# Fitting a two-helix minibinder to a bacterial acetyltransferase

The surface covered by this minibinder ran from a largely acidic helix and the loop after it, across a pair of strands, to a second loop bearing nonpolar side chains and arginines. It belonged to a bacterial GCN5-related N-acetyltransferase, and the 73-residue binder lay against it with two helices.

Target sequence: MWADARQTLRRGPAAGRPARPLTRIRETGLTAPMEPSPNHIEWRGAFTNDEVNALHAECFDHRPFDDDWWSQVNRFSLGWVSLRHADALIGFVNVAWDGGVHAFILDTMVSTAFRRRGLAKMLIDEAVAQAKRTGCEWLHVDFDPHLHPFYFEACGFTPTDAGLIPLR

Starting binder: GKEEEKKRQIKNAEKRKKASAEYWENIIAHFEKTAGSSPESQAETKEIVKIAEEQKAKTKKYVDEEIAEIRAQ

Modelled complex:
């Protein structure tokens, strides 16, 4: 969510330190060669909970959880975008939905092993296109300030006032 | 009671550690198998493998610490 206010029901152990980071992309500014690896994006593509939990733990720097992503997104999201290099899931974004005309970018993830700005934009561009195609009027995002150039300039989100209250 | 819950928590943590390690091991195996012959492809594969190995080790550390905390309760 916006400032990573992803509201997953934590079933974790008592010692768990779930990172509540803002939605973030581990971008290093790496200028990769012009021959990109074959990548495949898919709206509502199949995935396993294990691979999304591993990717989330890497992207947000916490212990891996056993969240049931498949059930969560199928019940409560407009959809999701998967990004695979061959069979490996290397990117994911959850597109939550209010049941009406609002959709919400949550949990934008690109593996640090694939640190390219173009890959994160591919995920967001697909989410935008799919939210528009399904009749949404607004797509929302929150993020840490260092991601301003990505979301406002590269992706074209319009700045607005927003707020978060930590509930934990 | 409490000891049964500890056992369940530890079993869950071990399962999560295994699943995460398998994810990173699959990334490593895939990129080593499909590495191109050019110096650029070899360098990219080496970097991806390094990051995946570091993440596998970090995940193991996080979960081992979690298990130690559960056992100390």
């Amino acid at each position: 969510m916006w400032a990573d206010a992803r509201q997953t029901l934590r079933r974790g152990p008592a010692a768990g330190r779930p990172a509540r980071p803002l939605t973030r992309i581990r971008e290093t500014g790496l200028t990769a060669p012009m021959e990109p690896s074959p990548n495949h994006i898919e709206w509502r593509g199949a995935f396993t909970n294990d691979e999304v939990n591993a990717l989330h733990a890497e992207c947000f720097d916490h212990r891996p959880f056993d969240d049931d992503w498949w059930s969560q997104v199928n019940r409560f999201s407009l959809g999701w975008v998967s990004l695979r290099h061959a069979d490996a899931l290397i990117g994911f974004v959850n597109v939550a939905w209010d049941g009406g005309v609002h959709a919400f970018i949550l949990d934008t993830m690109v593996s640090t092993a694939f640190r390219r700005r173009g890959l994160a934009k591919m995920l967001i561009d697909e989410a935008v296109a799919q939210a528009k195609r399904t009749g949404c009027e607004w797509l929302h995002v929150d993020f840490d300030p260092h991601l301003h150039p990505f979301y406002f300039e590269a992706c074209g989100f319009t700045p607005t006032d927003a707020g978060l209250i930590p509930l934990r | 009671g409490k000891e049964e819950e500890k056992k369940r928590q530890i079993k869950n943590a071990e399962k999560r550690k295994k699943a995460s390690a398998e994810y990173w091991e699959n990334i490593i195996a895939h990129f080593e198998k499909t590495a191109g012959s050019s110096p650029e492809s070899q360098a990219e594969t080496k970097e991806i493998v390094k990051i995946a190995e570091e993440q596998k080790a970090k995940t193991k550390k996080y979960v081992d610490e979690e298990i130690a905390e559960i056992r100390a309760q």

All structures and outcomes were computed rather than measured, with each edit judged by comparing predicted interfaces. Each design carried one edit to the template, meaning the best binder up to that point.

## Along the acidic helix and its neighboring loop

Arginine in place of Glu66, on the binder's second helix, made predicted binding far weaker. The glutamate had rested against the target's Arg63 and formed a salt bridge with it. With arginine, the binder could not be placed reliably, plausibly because an attraction had become a repulsion.

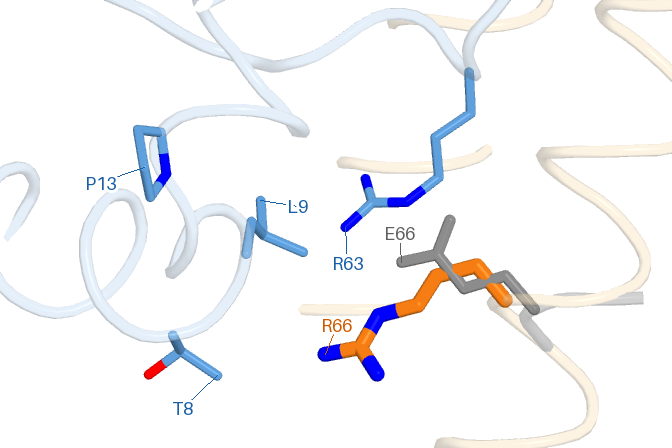
Arginine (orange) in place of the binder's Glu66 (gray), with target residues including Arg63 in blue. In every panel, a dashed line is a polar contact in that particular model; the description keeps to bonds found in a majority of the models.

With glutamine in place of Thr59, on the same helix, computed binding went up sharply. Threonine had leaned on the target's Pro64. The longer glutamine kept that contact, reached the target's Ala57 and hydrogen-bonded to the backbone of Ala54, probably anchoring the binder to helix and loop at once. Although the binder's Arg16 lost its packing against Pro64, this design became the template.

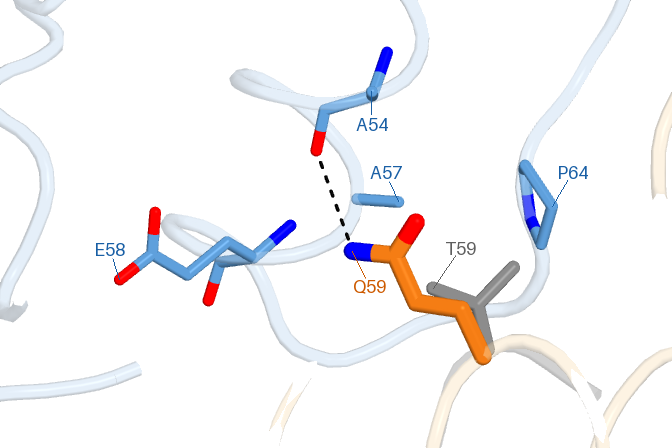
Glutamine in place of Thr59, with the target's Ala54, Ala57, Glu58 and Pro64.

Phenylalanine in place of Tyr23, on the binder's first helix, underperformed in silico by a wide margin. Both rings lay against the target's Glu51 and Ala54, but only tyrosine had a hydroxyl to hydrogen-bond with the target backbone at Leu89. That bond appeared to matter greatly.

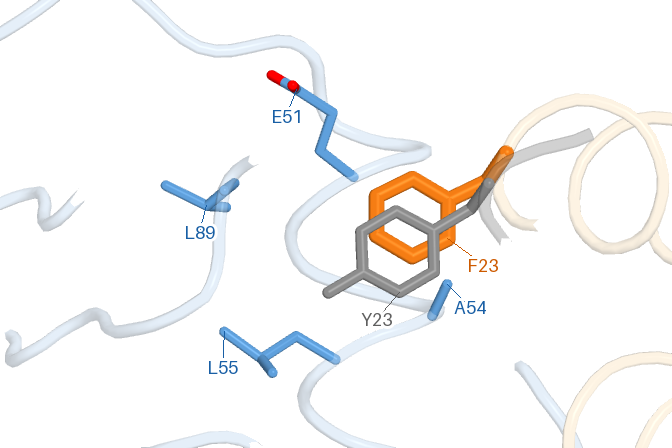
Phenylalanine in place of Tyr23, with the target's Glu51, Ala54, Leu55 and Leu89.

Phenylalanine in place of Arg16, also on the first helix, sent computed binding steeply down. Despite sitting near the target's positive Arg63, the arginine had hydrogen-bonded to the backbone of Pro64 and lain along Phe65 and Asp66 in the same loop. The edited binder had no dependable placement, so a rigid, nonpolar ring may have been a poor match for this largely polar loop.

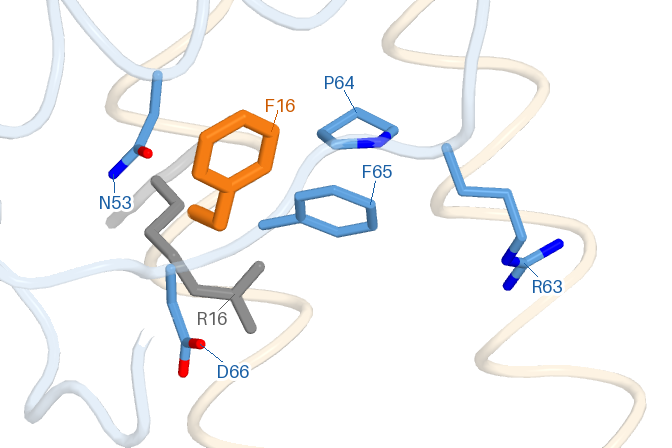
Phenylalanine in place of Arg16, with the target's Arg63, Pro64, Phe65 and Asp66.

## Around the strands and the rim

Predicted binding was weaker with valine in place of Glu44, early in the binder's second helix. Glutamate had formed a salt bridge with the target's Arg116, whereas the short, uncharged valine found no lasting partner. Losing the charge pair was the likely cost.

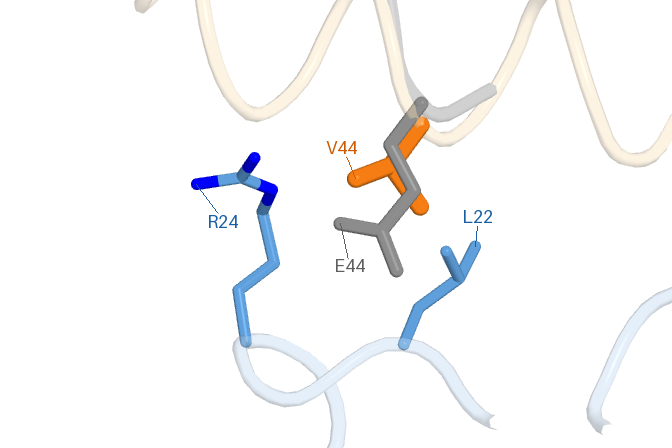
Valine in place of Glu44, with the old binder overlaid on the new pose and the target's Leu22 and Arg24 drawn.

Lysine in place of Thr34, toward the end of the first helix, left computed binding about level. Either side chain only grazed the target's His85, and the template kept its threonine.

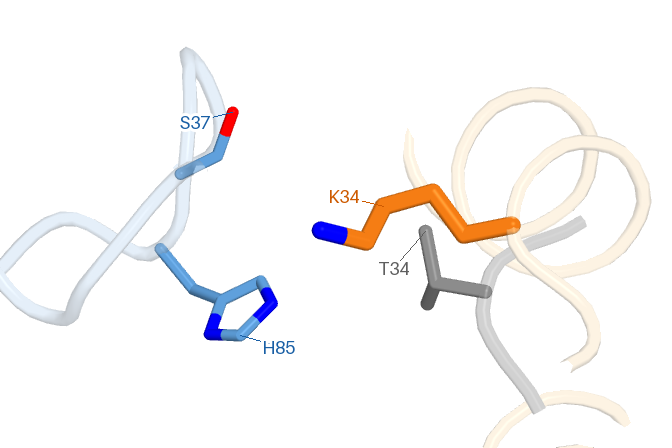
Lysine in place of Thr34, with the target's Ser37 and His85.

A design with lysine in place of Tyr23 had much weaker predicted binding. Lysine preserved the hydrogen bond to the target's Leu89 backbone but gave up the packing against Glu51 and Ala54. The binder shifted, picking up some contacts elsewhere while its Asn12 and Arg16 lost their hydrogen bonds to the target's Asp66 and Pro64. Together with the phenylalanine design, this suggested that position 23 needed both a ring and a hydrogen-bonding tip.

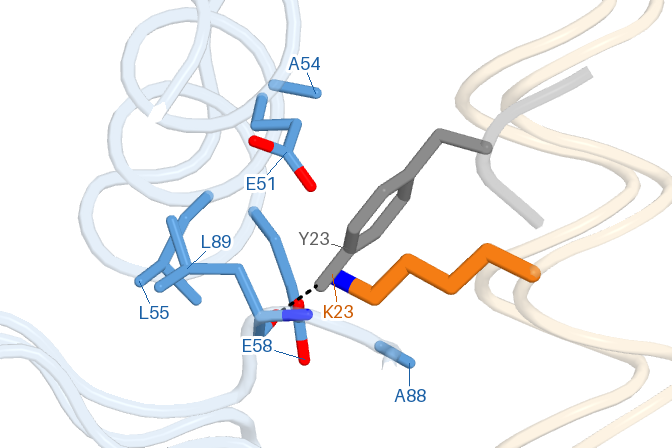
Lysine in place of Tyr23, with target residues including Glu51, Ala54 and Leu89.

Alanine in place of Phe31, on the first helix, outperformed the template in silico. The phenylalanine had pressed against the target's His85 and Phe114, while alanine hardly reached His85. The binder's Thr34 gained a hydrogen bond to that histidine, though its Gln59 lost contact with the target's Ala57. Removing the bulky ring may have let Thr34 settle closer. Ala31 joined Gln59 in the template.

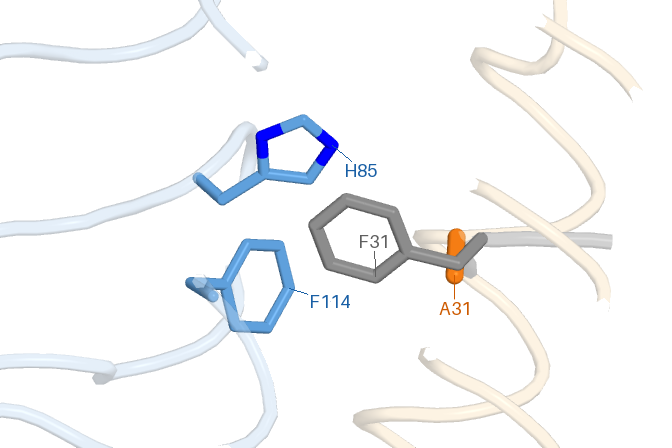
Alanine in place of Phe31, with the target's His85 and Phe114.

Lysine in place of Glu40, near the start of the second helix, made little difference to predicted binding. Neither residue engaged the target consistently. A salt bridge between the binder's Glu47 and the target's Arg115 disappeared at no evident cost, and the edit was not kept.

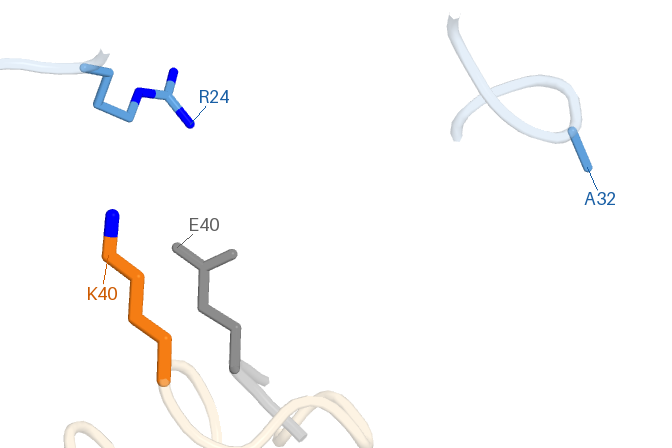
Lysine in place of Glu40, with the target's Arg24 and Ala32.

With glutamine in place of Glu47, further along that helix, computed binding held roughly steady. The neutral amide lost the salt bridge to the target's Arg115 and made no stable contact instead. That pair seemed to contribute little, as is common for salt bridges exposed to water. Glu47 stayed in the template.

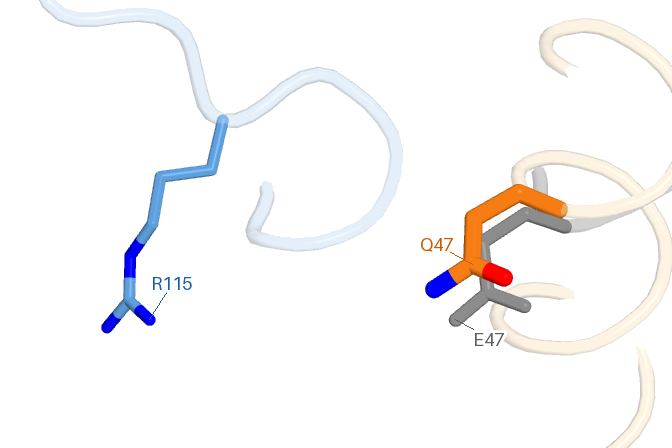
Glutamine in place of Glu47, with the target's Arg115.

## The two loops and the surface between them

Aspartate in place of Arg16 brought computed binding down. It turned the like-charge pairing with the target's Arg63 into a salt bridge, but put a negative charge beside Asp66 and dropped the bond to the Pro64 backbone. The binder's Asn12 and Thr34 also lost their hydrogen bonds to the target. These losses apparently outweighed the gains, which included a bond from the binder's His30 to the target's Ala86 backbone.

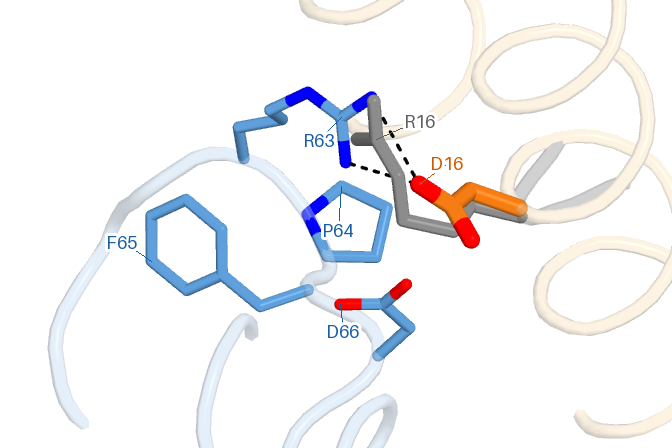
Aspartate in place of Arg16, with the target's Arg63, Pro64, Phe65 and Asp66.

Tryptophan in place of Ile48, on the second helix, underperformed heavily in silico. Isoleucine had nestled against the target's Ala113 and Phe114, and tryptophan touched these as well as His85 and Ile90. Nearby contacts rearranged: the binder's Ile27 moved from the target's Phe114 to Ala88, which the binder's His30 no longer touched. The large ring may have crowded an already snug patch, though the contacts alone did not explain so large a drop.

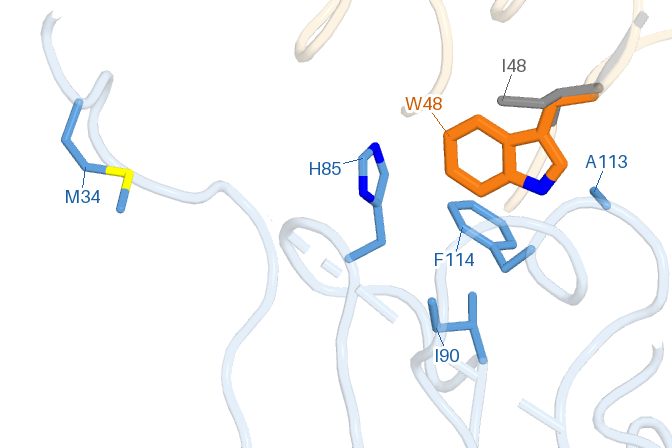
Tryptophan in place of Ile48, with the target's His85, Ile90, Ala113 and Phe114.

Glycine in place of Arg16 gave weaker predicted binding. With no side chain, it only brushed the target's Pro64, and glycine also tends to loosen helices. Since a ring, a short acid and glycine all fell short here, arginine's combination of reach and hydrogen bonding seemed to suit this loop.

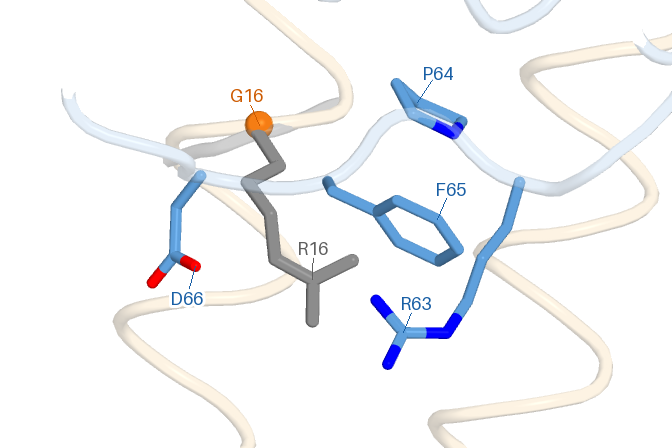
Glycine in place of Arg16, with the target's Arg63, Pro64, Phe65 and Asp66.

Computed binding went down with lysine in place of Tyr62, on the second helix. Both residues lay against the target's His62 and Arg63, and lysine replaced tyrosine's hydrogen bond to Asp61 with a salt bridge. The binder's Glu47 lost its seemingly dispensable bridge. These contacts gave no clear reason for the decline, although a flat ring may have fitted the loop better than a flexible chain.

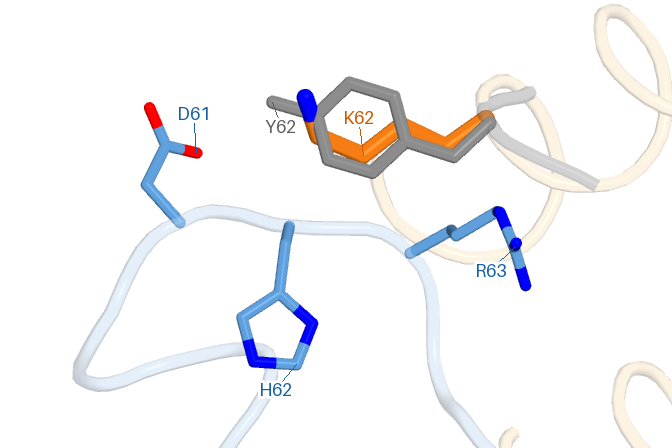
Lysine in place of the binder's Tyr62, with the target's Asp61, His62 and Arg63.

Histidine in place of Trp24, on the first helix, made predicted binding stronger. Tryptophan had simply rested on the target's Glu58, whereas the smaller, more polar histidine hydrogen-bonded to it. Next door, the binder's Tyr23 gained packing against the target's Leu55 and Leu89, suggesting a closer fit. The edit was carried forward.

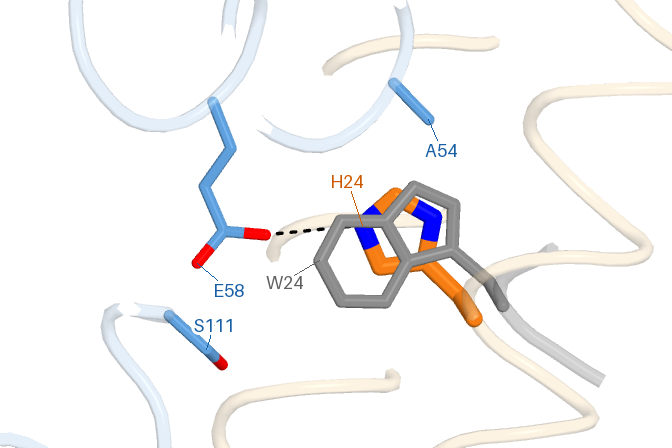
Histidine in place of Trp24, with the target's Ala54, Glu58 and Ser111.

## The whole interface

The best design combined glutamine in place of Thr59, alanine in place of Phe31 and histidine in place of Trp24. It far outperformed the starting binder in silico, and its interface was predicted with confidence.

Its sequence: GKEEEKKRQIKNAEKRKKASAEYHENIIAHAEKTAGSSPESQAETKEIVKIAEEQKAKQKKYVDEEIAEIRAQ

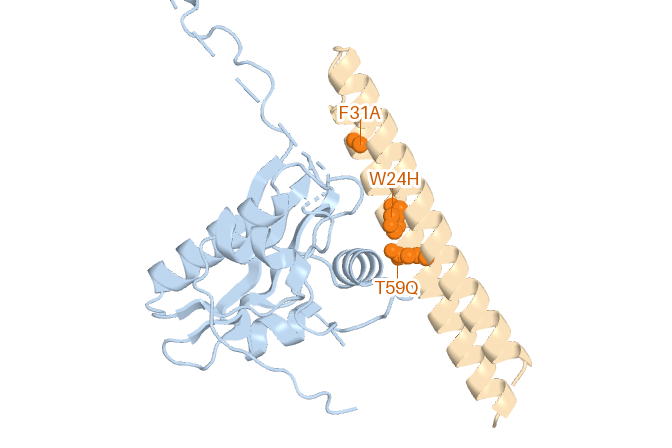
The whole complex, with the target in pale blue, the binder in pale orange and the side chains that differ from the start as orange spheres.

On the binder's first helix, the predictions favored a long hydrogen-bond donor at Arg16, both ring and hydroxyl at Tyr23, a compact polar ring at His24 and a small side chain at position 31. On the second, they favored acids at 44 and 66 facing target arginines, a medium-sized nonpolar residue at 48, a glutamine at 59 that reached the target's backbone, and tyrosine over lysine at 62. Positions 34, 40 and 47 tolerated the edits tried.

The predictions argued against extra bulk near the target's His85 and Phe114, a positive charge at binder position 66, and giving up hydrogen bonds to the target's backbone at Pro64 or Leu89.